# Designing a nanobody against a bacterial heavy-metal-associated domain-containing protein

The target was a heavy-metal-associated domain-containing protein from bacteria.

Target sequence: MKELEIGVNGMNCGHCKMAVENELKDLSGVSNAEVSLEEKKVTVSLEDESLSVDKLYEAIEEAGFEPVK

Starting nanobody, numbered sequentially along the chain: QVQLVESGGGSVQAGGSLRLSCAASGTTFSDLDVGWFRQAPGKEREGVAALLRGGSIRYYADSVKGRFTVSLDNAKNTVYLQMNSLKPEDTALYYCAAEDLGNVVLVTEEKFAYWGQGTQVTVSA

Predicted structure:
Amino acid sequence: MKELEIGVNGMNCGHCKMAVENELKDLSGVSNAEVSLEEKKVTVSLEDESLSVDKLYEAIEEAGFEPVK
Amino acid sequence: QVQLVESGGGSVQAGGSLRLSCAASGTTFSDLDVGWFRQAPGKEREGVAALLRGGSIRYYADSVKGRFTVSLDNAKNTVYLQMNSLKPEDTALYYCAAEDLGNVVLVTEEKFAYWGQGTQVTVSA
């Protein structure tokens, strides 16, 4: 299992954390996602290493926030 | 032509720290996927950490998460691997590798075209 760290702008509350985590967990190949509001990032645990970077970015955008690119 | 040079390897006791450096010429790391790999004696070379998409995504193998940190200094065009809480199992030849930006999160040696010569890290019990 591998971990990715992605910066996320605009998260400032518990609803923000849950929204981002839920969108990422819905992706095939993602086993877990954990937001740190303090560090303004999400840590994504992968089961499938073929997952597209664009899919990760799209999930964060669907939650209403901006990935740091 | 792209050249990668690793440095910072050495011997430490378990629990110690080292910082590896990878300097590039002929390219700019912000335009690349960059990975740190290691090969222990008798084992296959494995990816341990990477900066994907020019450094916007950090990647860590489970065996090093929480202990290793990868970073980029754009002004020096140098990638670092900070290794903390080192264990004897971390003993290996560590390589810096690079490739043009990709759209997948996979970090395997087959994906990387440019390689350094490696720097040895030895961790004593």

All structures and effects on binding described here were computed, and none has been tested by experiment.

## R53Y/S56M/N103Y/V105I

This variant heavily underperformed the starting design in silico, and no reliable complex emerged. In the starting model, CDR2 Arg53 formed a salt bridge with the target's Asp54, and CDR2 Ser56 hydrogen-bonded to the target's Tyr57. In CDR3, Asn103 hydrogen-bonded to the target's Ser52, Val53 and Asp54, while Val105 rested against its Leu4, Leu46, Glu49 and Leu51. Replacing several polar groups with bulky side chains may have been costly, but no single change could be blamed.

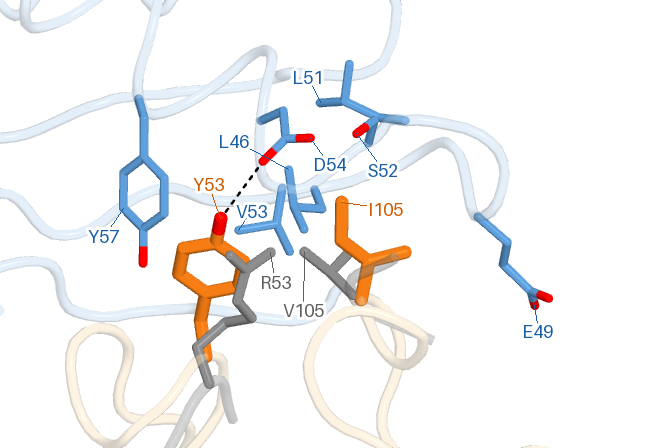
V105I and R53Y near the target's Leu46, Leu51, Val53 and Asp54, with old side chains in gray, new ones in orange and target residues in blue. The close-ups each come from a single predicted structure, whose polar contacts are dashed; only those that persist from model to model count as bonds in the text.

## Y59R

Y59R also underperformed the starting design in silico by a wide margin. The nanobody's Tyr59, in CDR2, had lain against Lys2 and Leu4 at the target's N-terminus. With arginine there, the binding mode was uncertain. Exchanging a flat ring for a flexible, charged chain may have removed packing that this version of the interface needed.

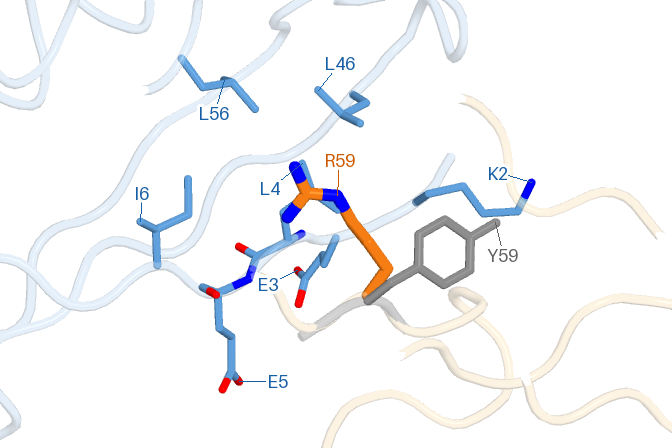
Y59R, laid onto the earlier design's pose, near the target's Lys2, Glu3 and Leu4.

## R53D

Reversing the charge at nanobody position 53 gave a variant that far outperformed the starting design in silico and became the running best. Arginine had packed against the target's Val53 and paired with its Asp54. Aspartate gave up that salt bridge but stayed against Val53, and it now touched and hydrogen-bonded to the target's Tyr57.

The nanobody's Ser56 lost its own bond to that tyrosine, and its Val105 lost contact with the target's Leu46 and Leu51. A short carboxylate is a good acceptor for a tyrosine hydroxyl, and the fit against this helix presumably outweighed the losses.

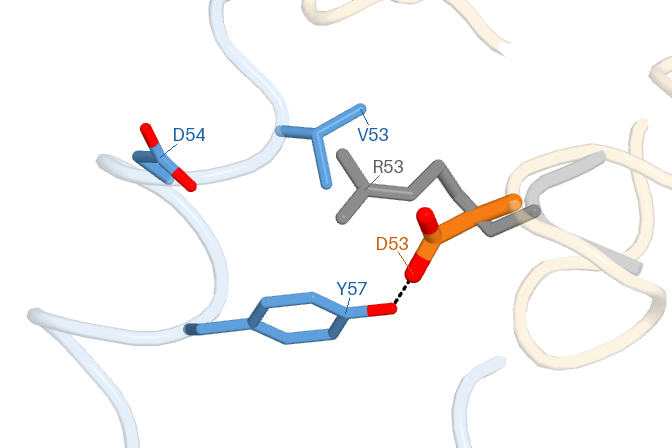
R53D beside the target's Val53, Asp54 and Tyr57.

## V105L

With V105L, the design fell well short of the running best in silico. The nanobody's Val105 had touched the target's Leu4 and made a main-chain hydrogen bond with its Leu51. Leucine is chemically reasonable for such nonpolar surroundings, yet the variant could not be docked with confidence. The earlier contacts did not explain why.

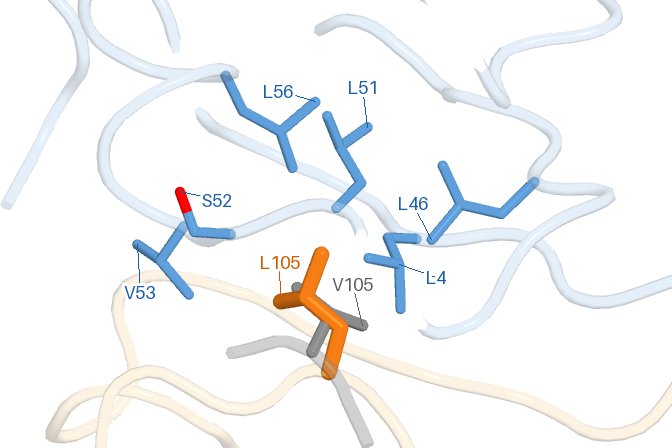
V105L among the target's Leu4, Leu46, Leu51, Val53 and Leu56.

## V104I

V104I performed on a par with the running best in silico and was not kept. Val104 in CDR3 had only grazed the target between Ser50 and Val53, whereas isoleucine settled against Ser50. Some packing also appeared at the nanobody's Tyr60, Asn103 and Val105. Extra nonpolar bulk beside a small polar loop residue apparently offered little.

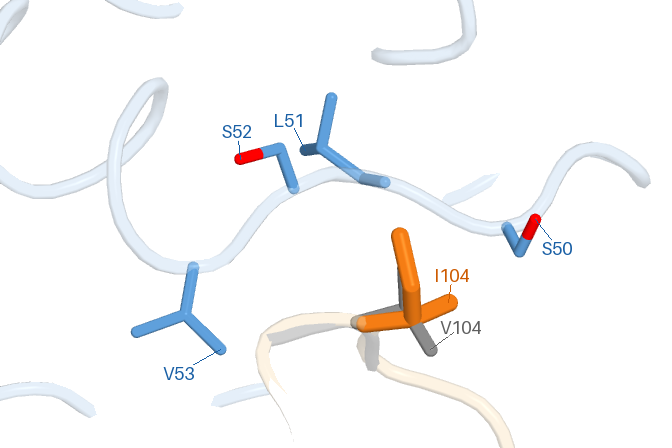
V104I alongside the target's Ser50, Leu51, Ser52 and Val53.

## D53E/R58H/G102S/V105P

This combination underperformed severely in silico and yielded no dependable structure of the complex. Glutamate lengthened the nanobody side chain that bonded to the target's Tyr57, and histidine replaced the CDR2 arginine that paired with the target's Glu5. In CDR3, Gly102 had hardly reached the target, but Val105 shared a backbone hydrogen bond with its Leu51. Proline lacks an amide hydrogen and restricts the backbone, making it a plausible but unproven culprit.

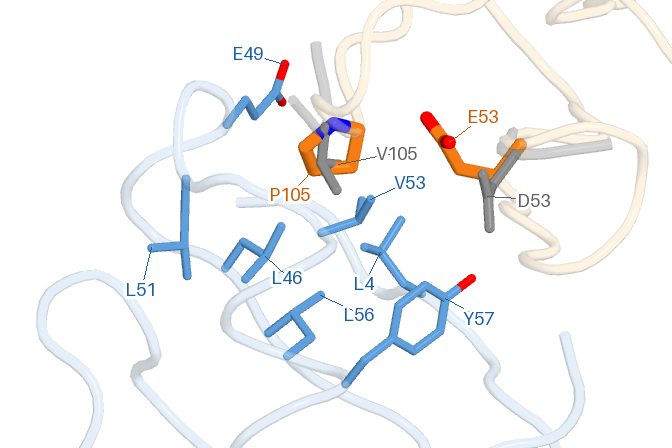
V105P and D53E near the target's Leu4, Leu51, Val53 and Tyr57.

## R58K

Lysine at nanobody position 58 roughly matched the running best in silico, so arginine stayed. Arg58 had met the target's Glu5 through packing, a salt bridge and a hydrogen bond between the two backbones. Lysine kept only the backbone bond. This suggested that main-chain pairing with the target's strand mattered more than the side-chain contacts.

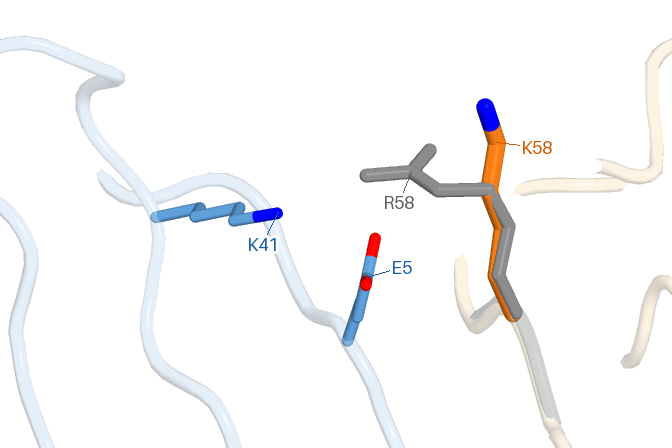
R58K near the target's Glu5 and Lys41.

## D53E/I57L/R58P/T108S

These changes together left the variant far behind the running best in silico, with no trustworthy placement on the target. The nanobody's Ile57 had filled a hydrophobic patch formed by the target's Leu4, Ile6, Val53 and Tyr57, where leucine would present a different shape. Proline at nanobody position 58 probably disturbed the backbone pairing with the target's Glu5, and D53E again altered the partner of its Tyr57. Thr108 in CDR3 had made no lasting contact. The individual effects could not be separated.

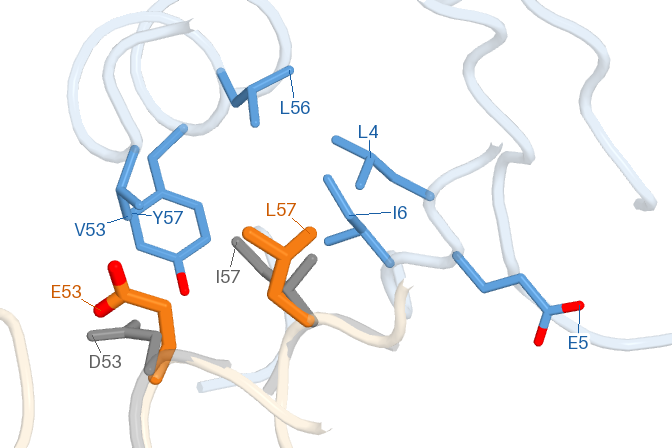
I57L and D53E, laid onto the earlier design's pose, near the target's Leu4, Ile6, Val53 and Tyr57.

## S56M

On its own, S56M outperformed the running best in silico and took its place. The nanobody's Ser56 had been touching only the target's Lys69. Methionine reached across Tyr57 and the C-terminal Pro67, Val68 and Lys69, and the backbone of the nanobody's Gly54 gained a hydrogen bond to Lys69. The nanobody's Tyr60 also packed against the target's Glu5, although Asn103 lost its bonds to the target's Asp54. The gain probably came from covering a largely nonpolar surface that serine was too small to span.

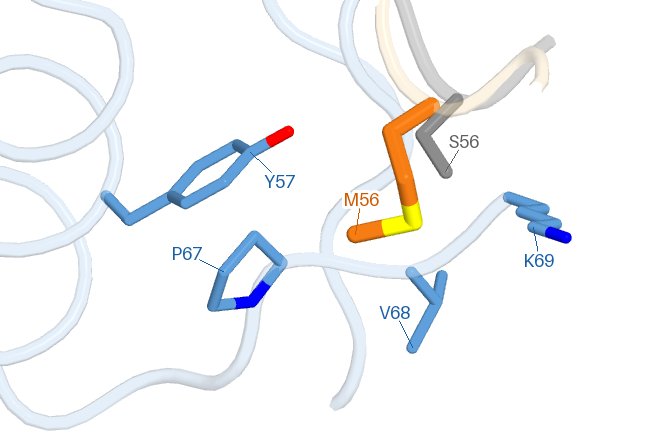
S56M against the target's Tyr57, Pro67, Val68 and Lys69.

## M56Y/Y59R/V105L/L106R

This variant outperformed its predecessor in silico, and all four changes were carried forward. The nanobody's Tyr56 covered the same target residues as methionine had. Arg59 kept contact with the target's Leu4, traded packing on Lys2 for Met1, hydrogen-bonded to the backbones of Met1 and Glu3, and formed a salt bridge with Glu49.

In CDR3, Leu105 gave up valine's backbone bond to the target's Leu51 but reached into the hydrophobic cluster of Leu4, Leu46, Leu51, Val53 and Leu56. Arg106 paired with the target's Glu49, where leucine had made no steady contact. The nanobody's Asn103 regained its bonds to the target's Asp54, while its Tyr60 lost its hold on Glu3 and Glu5.

Y59R and V105L had each done badly alone in earlier backgrounds, so their value evidently depended on context. They may have supported each other, since both touched the target's Leu4, or relied on the larger residue at nanobody position 56. No variant distinguished these possibilities.

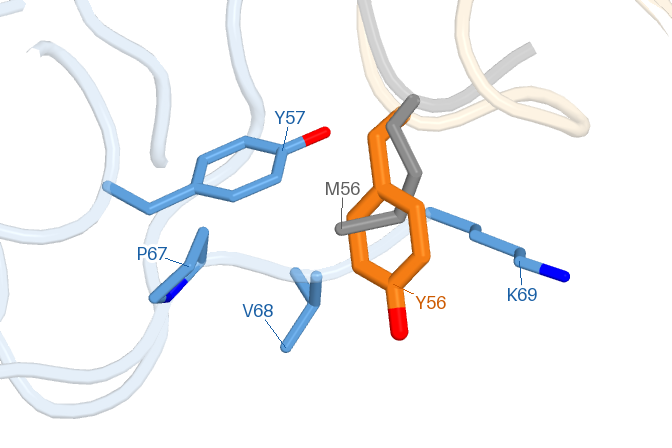
M56Y against the target's Tyr57, Pro67, Val68 and Lys69.

## E99R/K111R

In silico, this pair of CDR3 changes outperformed the running best, and both were adopted. Neither position made steady contact with the target before or after. The nanobody's Asn103 gained packing against the target's Ser52 and Val53, while its Arg106 lost the salt bridge to Glu49. These shifts did not clearly explain the result. A change in loop conformation, or more positive charge facing an acidic target, might have contributed.

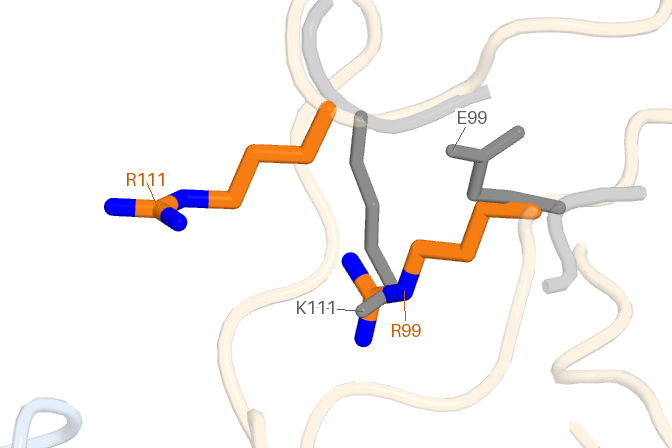
E99R and K111R, with no target residue close enough to be drawn.

## D53W/I57R/R58D/R59K

Rewriting CDR2 in this way produced a variant that underperformed badly in silico and had no convincing binding mode. Tryptophan removed the carboxylate that bonded to the target's Tyr57, and I57R put a charge where the target's Leu4, Ile6 and Val53 had met a nonpolar side chain. R58D would face the like-charged Glu5 of the target. Lysine at nanobody position 59 lacked the guanidinium group that lets arginine hold several partners at once. Any of these could have contributed.

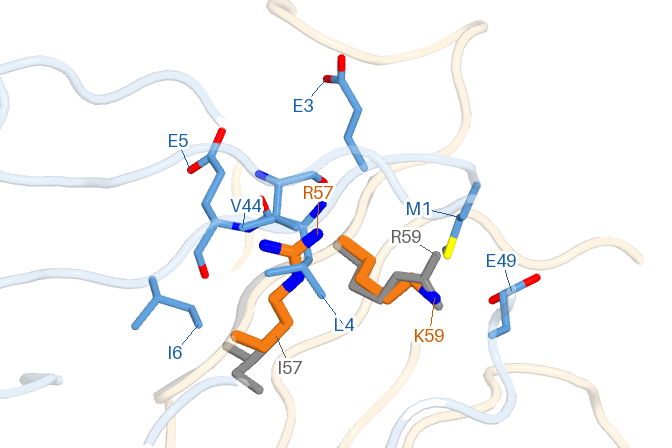
R59K and I57R, laid onto the earlier design's pose, near the target's Met1, Glu3, Leu4, Ile6 and Glu49.

## R58K in the Arg59 background

R58K again made no appreciable difference in silico, and the running best kept its arginine. As before, the salt bridge to the target's Glu5 disappeared while the backbone hydrogen bond survived. The salt bridge thus appeared dispensable in both backgrounds, at least with a positive residue in place.

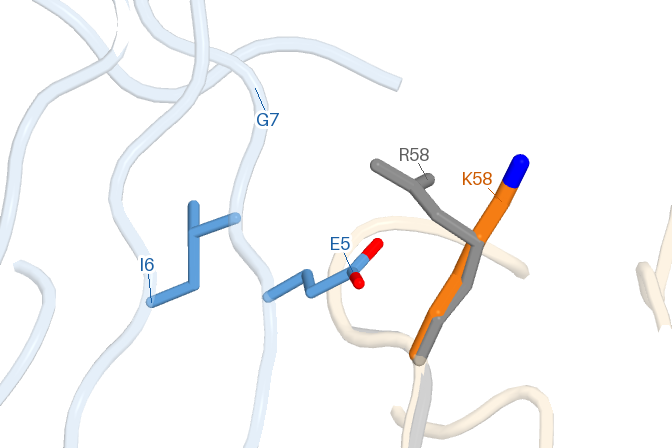
R58K beside the target's Glu5, Ile6 and Gly7.

## L105Q

The glutamine variant greatly underperformed the running best in silico, and its position on the target was unresolved. The nanobody's Leu105 had nestled among the target's Leu4, Leu51, Val53 and Leu56. Glutamine is similar in size, but its amide would find few hydrogen-bonding partners among those side chains. The likely cause was the cost of burying a polar group there.

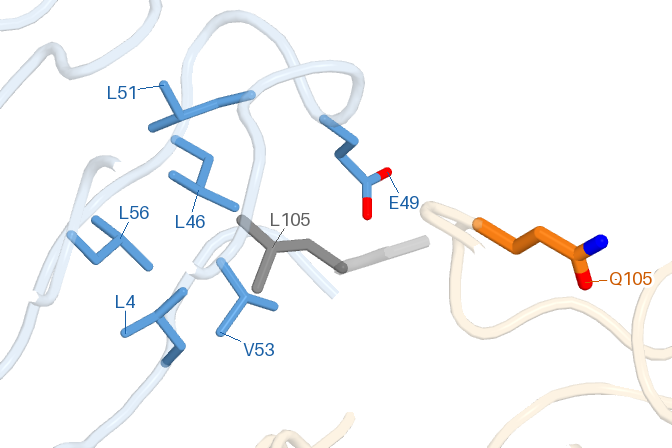
L105Q, laid onto the earlier design's pose, among the target's Leu4, Leu51, Val53 and Leu56.

## Y56F/I57T/R59I/N103M

A large drop in performance in silico followed these changes, and no credible complex was obtained. Y56F kept the ring that lay against the target's C-terminus, but I57T made a central hydrophobic contact smaller and more polar. Isoleucine could not reproduce Arg59's bonds to the target's Met1, Glu3 and Glu49, nor could methionine replace Asn103's side-chain bonds around the target's Val53 and Asp54. The lost polar contacts were a reasonable explanation, though no change was tested alone.

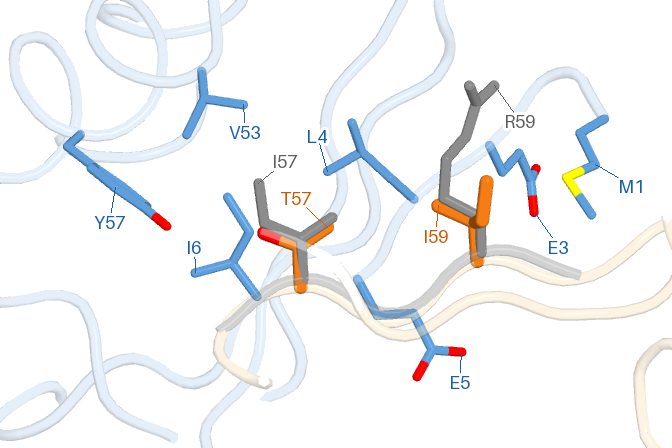
R59I and I57T, laid onto the earlier design's pose, near the target's Met1, Glu3, Leu4, Ile6 and Tyr57.

## D53Q

D53Q alone was enough to make the design underperform sharply in silico, leaving no well-defined complex. The nanobody's Asp53 had packed against the target's Val53 and Tyr57 and hydrogen-bonded to the latter. Glutamine can also form hydrogen bonds, but it is longer and neutral. Glutamate had appeared only in poorly performing combinations, so length and charge could not be disentangled. Aspartate's short reach, its charge or both seemed to suit this spot.

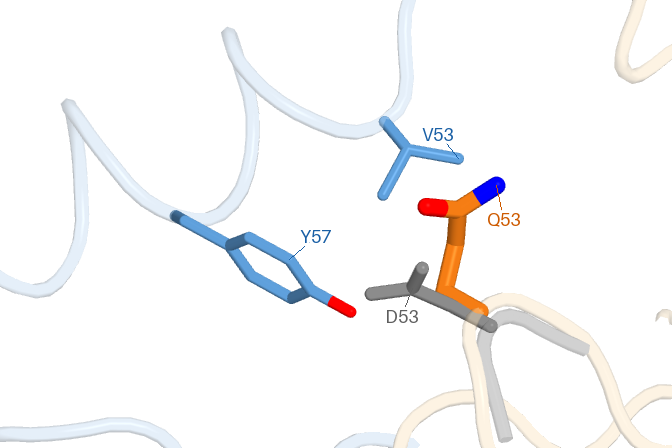
D53Q, laid onto the earlier design's pose, beside the target's Val53 and Tyr57.

## The final design and what the target asks of a binder

The best design overall emerged from the E99R/K111R step and carried R53D/S56Y/Y59R/E99R/V105L/L106R/K111R relative to the start. It far outperformed the starting nanobody in silico, and its interface was modeled with confidence.

Final sequence: QVQLVESGGGSVQAGGSLRLSCAASGTTFSDLDVGWFRQAPGKEREGVAALLDGGYIRRYADSVKGRFTVSLDNAKNTVYLQMNSLKPEDTALYYCAARDLGNVLRVTEERFAYWGQGTQVTVSA

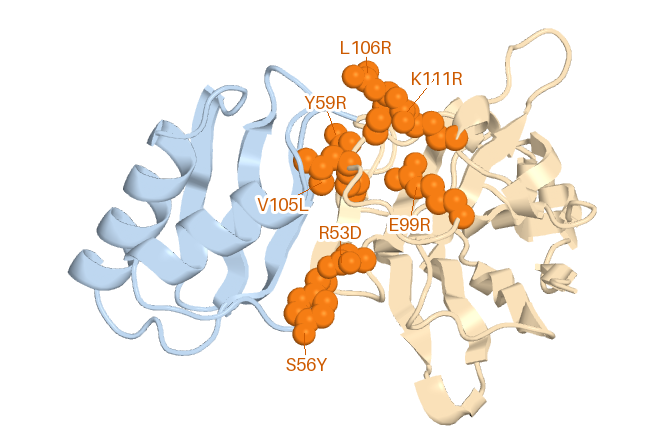
The whole final complex, with the target in pale blue, the nanobody in pale orange and the side chains that differ from the start as orange spheres.

The predictions favored a hydrophobic center, with nanobody Ile57 against the target's Leu4, Ile6, Val53 and Tyr57, and nanobody Leu105 against its Leu4, Leu51, Val53 and Leu56. Beside this, they favored aspartate at nanobody position 53 to bond with the target's Tyr57. Position 56 did well with a large side chain, methionine or tyrosine, spanning that tyrosine and the target's C-terminus.

Polar contacts framed the center in the final model. Nanobody position 58 paired its backbone with the target's Glu5 and accepted arginine or lysine. The nanobody's Arg59 tied together the target's N-terminus and Glu49, its framework Lys65 paired with Glu3, and its Asn103 bonded to the start of the helix at Val53 and Asp54.

The predictions argued against glutamine at nanobody positions 53 and 105. Less directly, because these came only in combinations, they discouraged proline at 58 or 105, polar residues at 57 and replacement of Asn103. Arg59 and Leu105 were favored only when introduced together and alongside other changes, so neither should be expected to improve binding by itself.